# Reading a helical interface, one mutation at a time

The target is a DUF5082 domain-containing protein from Bacillota, and the sequence shown may be only one of its domains. The binder is a 64-residue minibinder. Everything below about shape or binding is computed: each verdict rests on modelled complexes and how sound their interfaces look, not on a laboratory measurement.

Target sequence: MTEKEYIIHQLYNDISNLENQLRDNHEKIARLKKAESGISNELSELVDHKPLVFDPELTSYTWQGKYAEMFLDIRNGINYAYTGIIQQTEDLLNDISRKISELEAMNTSISNTISSKRSQLAHLKA

Starting design: SLRVIIKTLRRLRSYVNDLDDINKDRLDRTLNRNMDQAEFSMELLDIDKKDFKKFWEDRRRDRS

Co-folded model of the target and the binder:
């Protein structure tokens, strides 16, 4: 009966490793959800505050022609970078969402495998 | 003022730098570079009016 006892021992080890992976993935999902929420809040702040780039306060330096030209060039550069930041942050949020979905699907598969191995273990020990 | 945006960018950079589970090489090369450029330019525009004028007066002298 050493083969049956070996299989039982192997099932216990498999289940333990899968439970550790499930726990690790759950922790990753929690961290990703927290980051998703924080990044979403900062993106909303960026969108809400974008008009400040064109605030008349910035134009207060513009009454001399050469200063006006240089001031507007810097502002245009800010606007270009700002538009890029918003788009890339939206893309980042999409990447985070896809990773969360991937980990959730993995955990569903792991849970099904654990259930199958527990059933096999119960049958062998009957 | 632009300081509100600068503070928001710094918080966003902190979130981005703390992400271990996403391919940071792809994201850091473009997003962080854009944030650095915007922050630098906003700090330049946020200086006192007389300091900004002096900065450009010095550059104009060099072009003469």
């Amino acid at each position: 009966m050493t083969e049956k006892e070996y299989i039982i021992h192997q099932l216990y080890n498999d289940i333990s490793n899968l439970e550790n992976q499930l726990r690790d993935n759950h922790e990753k999902i929690a961290r990703l959800k927290k980051a998703e929420s924080g990044i979403s809040n900062e993106l909303s702040e960026l969108v809400d505050h974008k008009p400040l780039v064109f605030d008349p306060e910035l134009t207060s330096y513009t009454w001399q022609g050469k200063y006006a030209e240089m001031f507007l060039d810097i502002r245009n550069g800010i606007n270009y970078a700002y538009t890029g930041i918003i788009q890339q942050t939206e893309d980042l949020l999409n990447d985070i969402s896809r990773k969360i979905s991937e980990l959730e699907a993995m955990n569903t598969s792991i849970s099904n495998t654990i259930s199958s191995k527990r059933s096999q273990l119960a049958h062998l020990k009957a | 003022s632009l300081r509100v945006i600068i503070k928001t960018l710094r918080r966003l950079r902190s979130y981005v730098n703390d992400l271990d589970d996403i391919n940071k090489d792809r994201l850091d090369r473009t997003l962080n570079r854009n944030m650095d450029q915007a922050e630098f330019s906003m700090e330049l525009l946020d200086i006192d009016k007389k300091d900004f004028k002096k900065f450009w007066e010095d550059r104009r002298r060099d072009r003469s």

## How the starting design sits

The binder lays three helices against the target's helices. On helix 1, binder Ile5, Leu9 and Leu12 rest on a largely greasy surface, while Arg11 forms a salt bridge with target Glu42. In the loop that follows, Asp21 pairs with target Arg31 and Arg26 with target Asp95. Helix 2 places Leu31, Met42 and Leu45 along target Ile85, Ile78 and Phe71. Helix 3 reaches target Tyr67.

## Helix 1 and the charged loop

Can the binder do without a ring at position 15 and a negative charge at 21? The first trial combines tyrosine 15 to alanine, which had packed on target Gly38, Ile39 and Glu42, with aspartate 21 to lysine, which had packed on Lys28 and Leu32 and bridged to Arg31. The pair is expected to reduce affinity greatly, and the model finds no reliable placement. Lysine probably repels the target's positive charges here, though the two effects can't be separated.

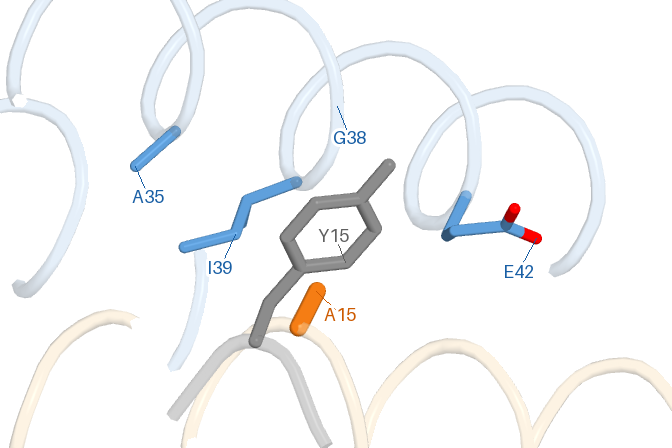
Tyrosine 15 to alanine, with the old side chain gray, the new one orange and target Ala35, Gly38, Ile39 and Glu42 blue. Throughout, dashed lines are the polar contacts of just the one model drawn; the text follows the consensus of the predictions, so the two can differ.

Would a small polar residue serve better at 15? The next trial makes tyrosine 15 to threonine and leucine 2 to proline; Leu2 had only grazed target Leu52 and Val53. Together they are predicted to be very harmful, again with no dependable pose. Threonine is probably too small to replace the tyrosine's contacts.

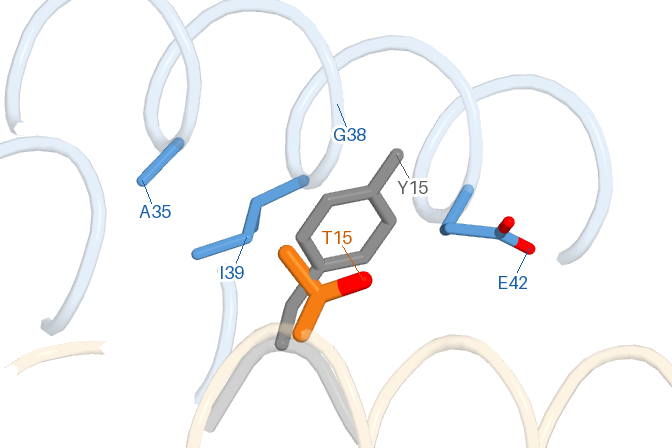
Tyrosine 15 to threonine, near target Ala35, Gly38, Ile39 and Glu42.

What if three helix 1 contacts change at once? Isoleucine 5, on target His49 and Tyr82, becomes tyrosine. Arginine 11, bridged to Glu42, becomes lysine. Leucine 12, on Ile39, Glu42 and Thr89, becomes histidine. A large loss of affinity is expected, and the binding position can't be trusted. Histidine's polarity may suit Ile39 poorly, but no single mutation can be blamed.

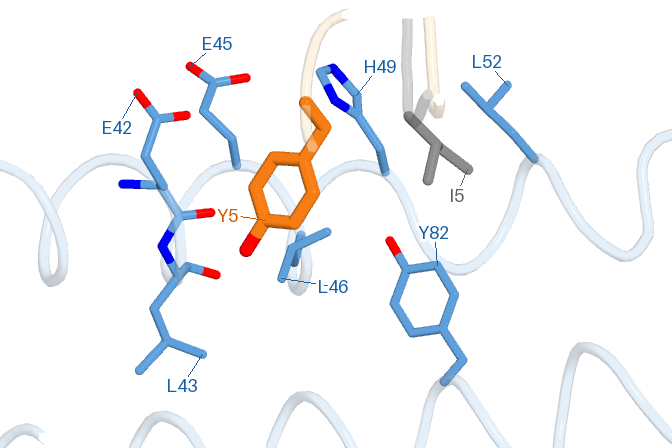
Isoleucine 5 to tyrosine, laid onto the earlier design's pose, near target Glu42, Leu43, Glu45, Leu46, His49, Leu52 and Tyr82.

## The greasy seam and the edge of helix 3

How much do the leucines matter? This trial changes leucine 9 to lysine (it had packed on target Leu46 and Ile85), leucine 27 to alanine (on Leu92) and leucine 45 to lysine (on Phe71, Ile74 and Ile78). The set is predicted to be severely harmful, with no settled pose. The likely reason is that two charged lysines now face mostly greasy target surface.

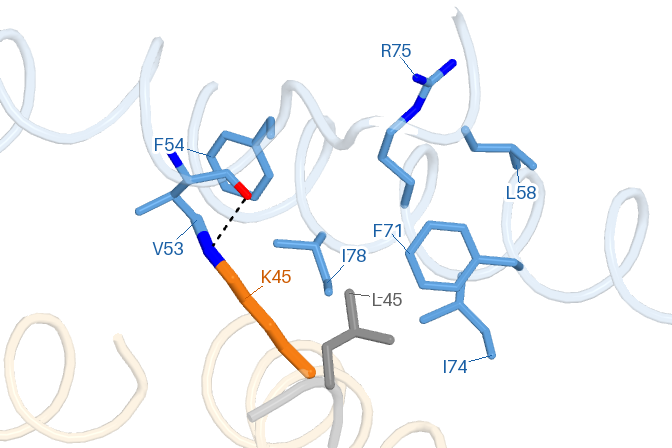
Leucine 45 to lysine, near target Val53, Phe54, Leu58, Phe71, Ile74, Arg75 and Ile78.

Does one charge in the seam matter? Methionine 42, packed on target Ile78 and Tyr82, becomes glutamate, while glutamate 57, hydrogen-bonded to Tyr67, becomes aspartate. Affinity is expected to drop sharply, and the model can't place the binder convincingly. Glutamate's charge probably sits badly beside Ile78, though aspartate 57 may contribute.

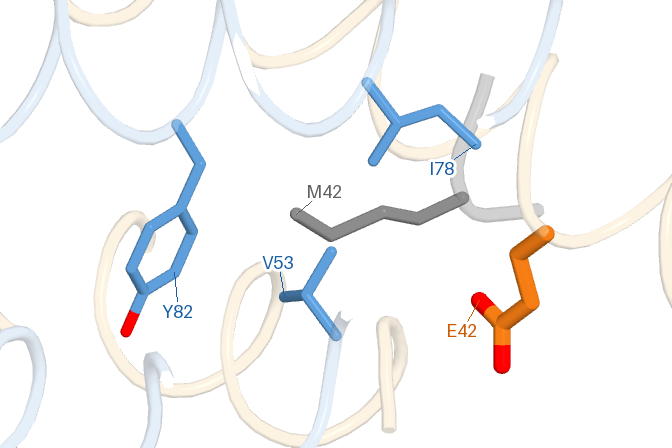
Methionine 42 to glutamate, near target Val53, Ile78 and Tyr82.

Can a smaller residue hold position 31? Leucine 31 to alanine alters a side chain on target Ile85 and Gln88, at a position whose backbone also hydrogen-bonds to Gln88. With it come aspartate 21 to asparagine, which gives up the charge facing Arg31, and lysine 53 to tyrosine, at a residue that had packed on Tyr67. The trio is predicted to be very harmful and leaves no credible pose. Lost greasy bulk at 31 is one plausible cause among three.

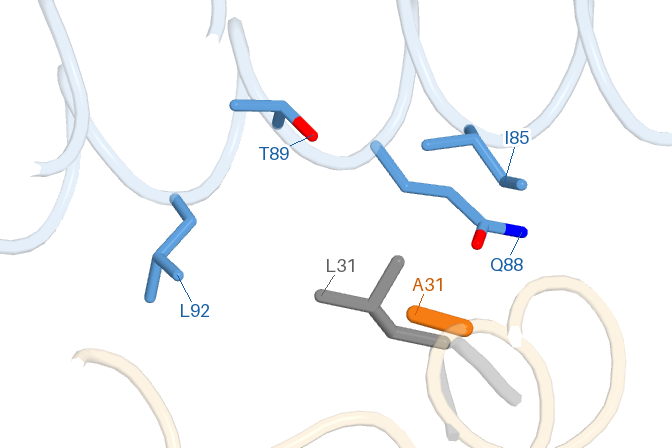
Leucine 31 to alanine, near target Ile85, Gln88, Thr89 and Leu92.

## Between helix 1 and helix 2

Is a hydroxyl enough at 15? Tyrosine 15 to serine is tried with leucine 44 to methionine, where leucine had grazed target Ile74, and isoleucine 47 to phenylalanine, which had no steady contact. The trial is expected to reduce affinity. Ser15 still packs on Ile39 and hydrogen-bonds to Glu42, Met44 packs on Ile74, and Thr8 and Arg11 both gain links to Glu45. These gains don't offset the damage, perhaps because serine lacks tyrosine's bulk.

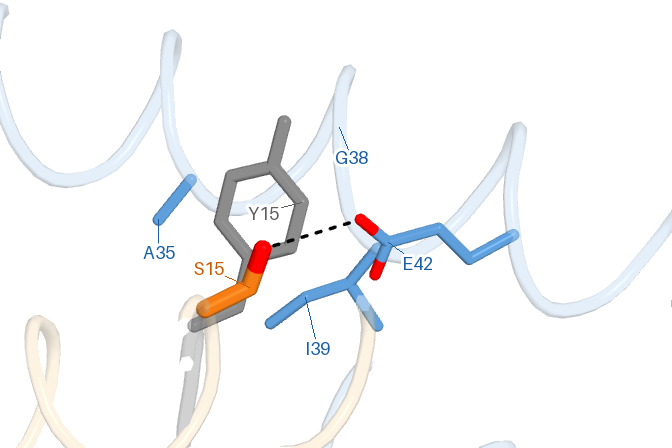
Tyrosine 15 to serine, near target Ala35, Gly38, Ile39 and Glu42.

Could helix 2 take more polar residues? Leucine 27, on target Leu92, becomes histidine; serine 41, on Ile78, becomes aspartate; and glutamine 37, with no steady contact, becomes methionine. Together they are expected to enhance affinity, so all three are carried forward. His27 packs on Asp91 and Leu92 and hydrogen-bonds to Asp95, a sensible match for an acidic patch. Asp41 now packs on Ile74 as well as Ile78, and Met37 still touches nothing steadily. The share of each is unknown.

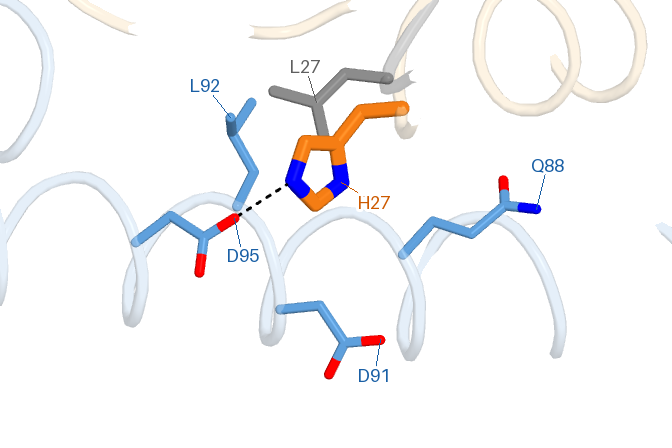
Leucine 27 to histidine, near target Gln88, Asp91, Leu92 and Asp95.

What happens if helix 1 is trimmed at 9 and 11? Leucine 9 to glycine empties a spot against target Leu46 and Ile85, and arginine 11 to lysine tests the bridge to Glu42. The pair is predicted to be very harmful. Gly9 makes no steady contact, Lys11 packs on Glu42 without the salt bridge, and the distant Arg26 bridge to Asp95 is lost too. Glycine, with no side chain, probably can't fill the greasy spot.

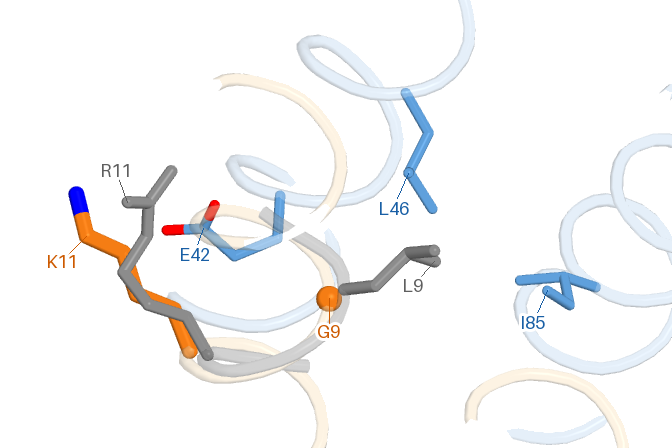
Leucine 9 to glycine and arginine 11 to lysine, near target Glu42, Leu46 and Ile85.

## The loop at 19 and the rim

Does the loop tolerate a charge at 19? Leucine 19, on target Leu92 and Ile96, becomes aspartate, and leucine 2, on Leu52, becomes methionine. Reduced affinity is expected. Met2 shifts to Val53, while Asp19 just brushes Arg31, and Arg26 loses its bridge to Asp95. A charged side chain is probably a poor partner for Leu92 and Ile96.

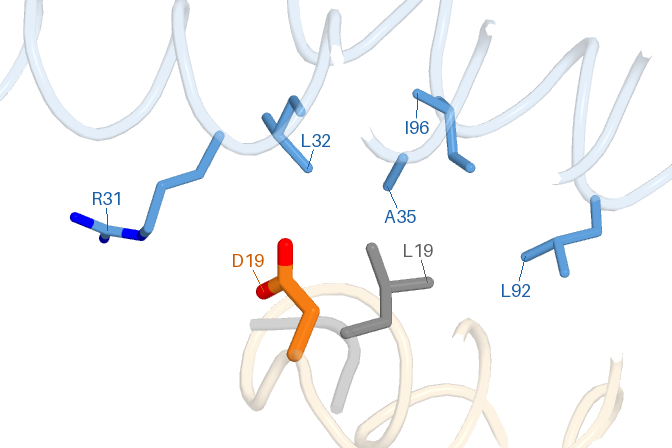
Leucine 19 to aspartate, near target Arg31, Leu32, Ala35, Leu92 and Ile96.

Does tyrosine 5 fare better in this newer design? Isoleucine 5, on target His49, Leu52 and Tyr82, becomes tyrosine, alongside arginine 60 to glutamate, where arginine had sat near the like-charged Lys66. The pair is predicted to be strongly harmful. Yet Tyr5 gains hydrogen bonds to the backbone of His49, Lys50 and Leu52 and also packs on Val53, while Glu60 has no steady contact. The contacts don't explain the result.

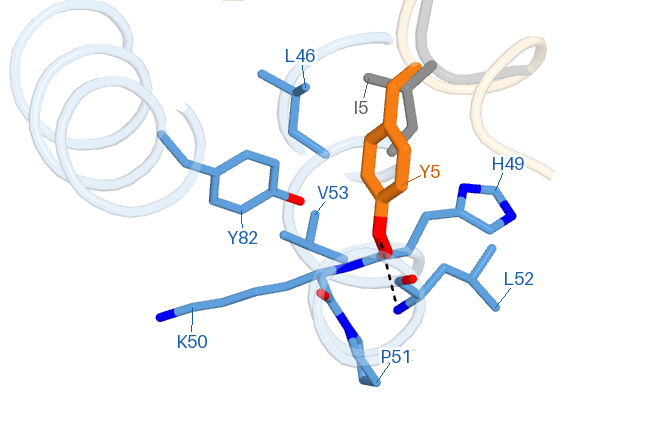
Isoleucine 5 to tyrosine, near target Leu46, His49, Lys50, Pro51, Leu52, Val53 and Tyr82.

Is there room for a long side chain at 38? Alanine 38, which skims target Ile78, Ala81 and Ile85, becomes lysine, and glutamate 57, bonded to Tyr67, again becomes aspartate. Affinity is expected to fall steeply. The whole pose shifts, neither new residue keeps a steady contact, and Arg26 loses Asp95. Lysine is probably too long and too charged for this close, greasy spot.

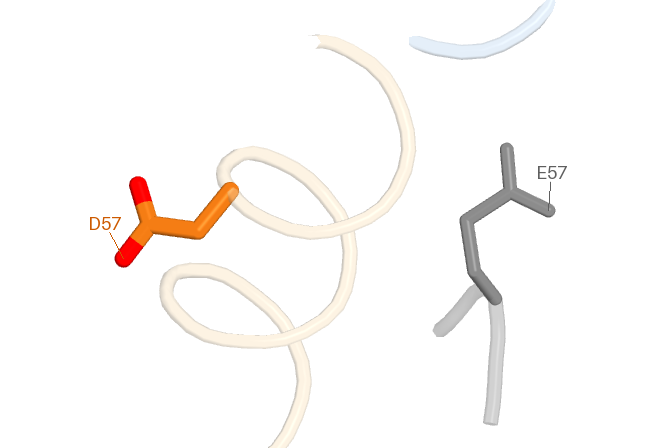
Glutamate 57 to aspartate, with the old binder laid onto the new pose and no target residue close enough to be drawn.

Can uncharged glutamine replace leucine 19? It is tried with histidine 27 to alanine, which gives up contacts with target Asp91, Leu92 and Asp95, and glutamate 57 to methionine, which gives up the hydrogen bond to Tyr67. The set is predicted to be harmful. Gln19 and Met57 make only glancing contact, and Ala27 makes none that lasts. Alanine can't supply histidine's polar link, but the blame stays shared.

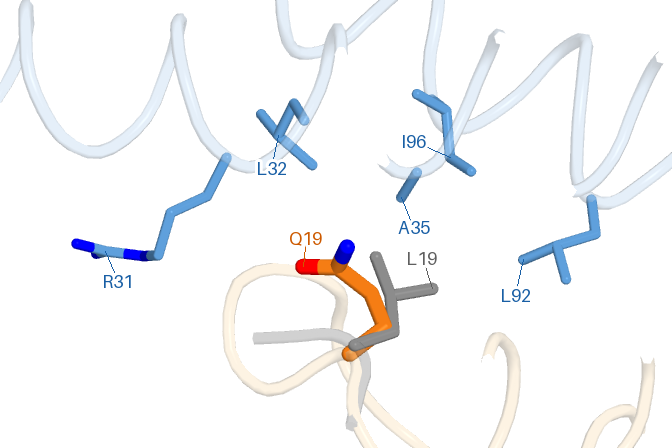
Leucine 19 to glutamine, near target Arg31, Leu32, Ala35, Leu92 and Ile96.

And asparagine at 19? Leucine 19, still on target Leu92 and Ile96, becomes asparagine, with arginine 60 to glutamate again removing the like charge near Lys66. A large drop in affinity is expected. Asn19 merely skims Arg31, Leu32 and Ala35, and Glu60 finds no partner. Asparagine is probably too polar for the leucine's greasy site.

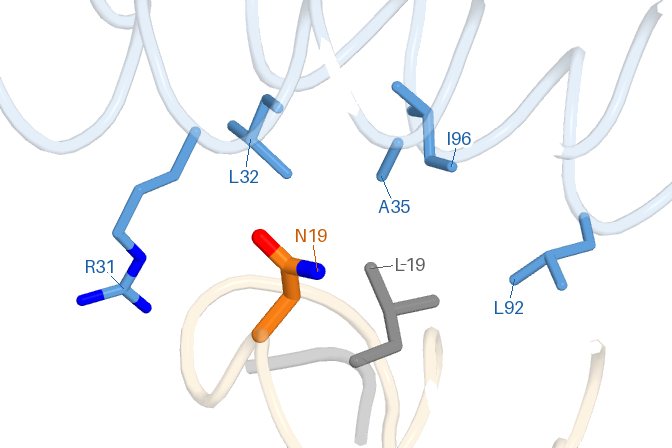
Leucine 19 to asparagine, near target Arg31, Leu32, Ala35, Leu92 and Ile96.

## The middle of the interface

Do branched side chains suit the center? Leucine 9, on target Leu46 and Ile85, becomes isoleucine, and methionine 37, without a steady contact, becomes isoleucine too. The pair is predicted to be helpful and becomes the best design so far. Ile37 now packs on Ala81, a plausible greasy match, whereas Ile9 touches its old partners only lightly. Which mutation matters more is unresolved.

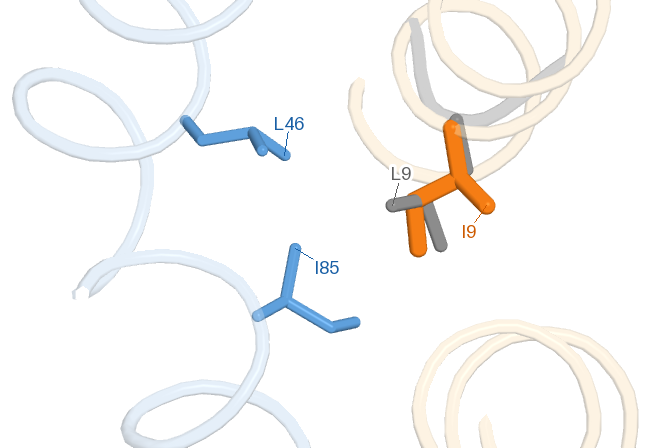
Leucine 9 to isoleucine, near target Leu46 and Ile85.

Can bulk alone satisfy position 15? Tyrosine 15, on target Gly38, Ile39 and Glu42, becomes leucine; aspartate 41, on Ile74 and Ile78, becomes arginine; and leucine 44, skimming Ile74, becomes phenylalanine. The trial is expected to reduce affinity. Arg41 hydrogen-bonds to the backbone of Asp73 and Ile74, but Leu15 loses Glu42, Phe44 touches nothing steadily, and Arg26 loses Asp95. Leucine, which lacks a polar group, may be a poorer neighbor for Glu42.

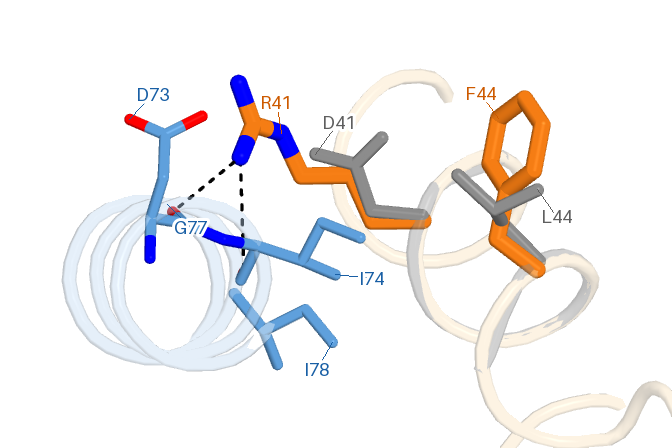
Aspartate 41 to arginine and leucine 44 to phenylalanine, near target Asp73, Ile74, Gly77 and Ile78.

## The loop's far end and helix 3

Is arginine 26 worth keeping? It bridges to target Asp95 but lies near the like-charged Arg98. It becomes serine, with asparagine 23 to glycine and lysine 54 to phenylalanine, neither of which had a steady contact. The combination is predicted to be harmful. None of the new residues holds the target, and Leu19 and His27 both let go of Leu92. Uncharged serine can't replace the salt bridge, a likely part of the loss.

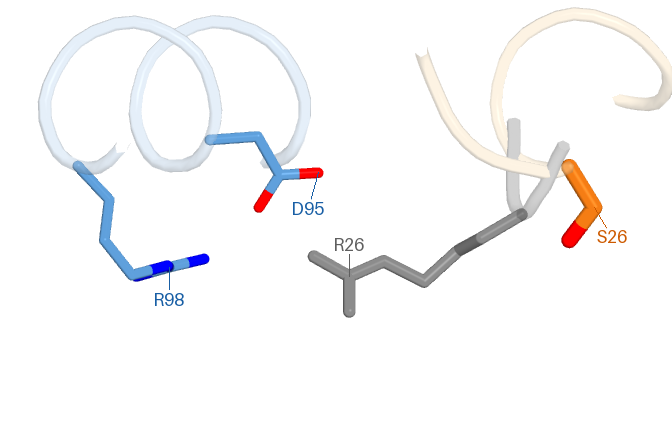
Arginine 26 to serine, near target Asp95 and Arg98.

Are residues that never touch the target free to change? Asparagine 23 to glycine, aspartate 51 to leucine and phenylalanine 55 to tyrosine all lack steady contacts before and after. Even so, a large loss of affinity is expected. Arg26 loses Asp95 and His27 loses Asp91, but nothing at the mutated positions says why. The binder's own fold may be disturbed.

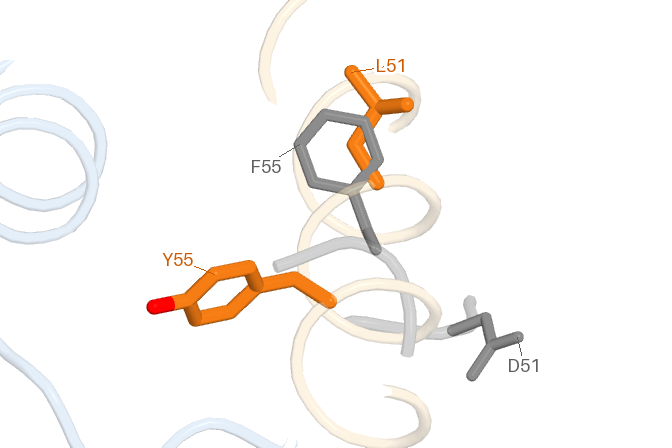
Phenylalanine 55 to tyrosine and aspartate 51 to leucine, with no target residue close enough to be drawn.

## The whole complex

The overall best is the design with isoleucine 9, histidine 27, isoleucine 37 and aspartate 41. Its predicted improvement over the start is large, and its modelled interface is confident.

Final design: SLRVIIKTIRRLRSYVNDLDDINKDRHDRTLNRNMDIAEFDMELLDIDKKDFKKFWEDRRRDRS

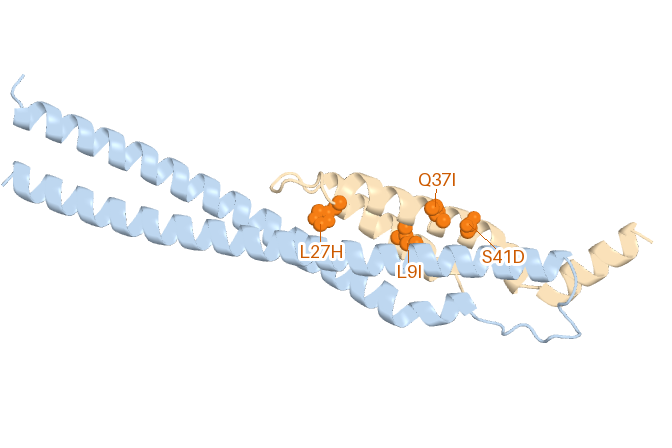
The whole final complex, with the target pale blue, the binder pale orange and the side chains that differ from the start as orange spheres.

## What this target wants from a binder

The predictions favor a greasy spine flanked by well-placed charges. At 9, 31, 42 and 45, greasy side chains face target Leu46, Ile85, Ile78 and Phe71; every trial that puts a charge, alanine or glycine there does worse, though always with companions. Position 19 favors leucine against Leu92 and Ile96: aspartate, glutamine and asparagine all fare worse in their combinations.

Position 15 favors tyrosine, which offers both bulk and polarity beside Ile39 and Glu42; alanine, threonine, serine and leucine all appear in losing sets. Around the rim, the predictions favor arginine at 11 for Glu42, aspartate at 21 for Arg31, arginine at 26 for Asp95 and histidine at 27 for the acidic patch.

Some points stay open. Tyrosine 5 gains contacts yet sits in two losing sets. Changes to Glu57 also accompany losses, but its bond to Tyr67 is absent from the final model. The safest course is to avoid charges in the greasy seam, to keep the loop's charge pairs, and not to assume that residues far from the target are free to change.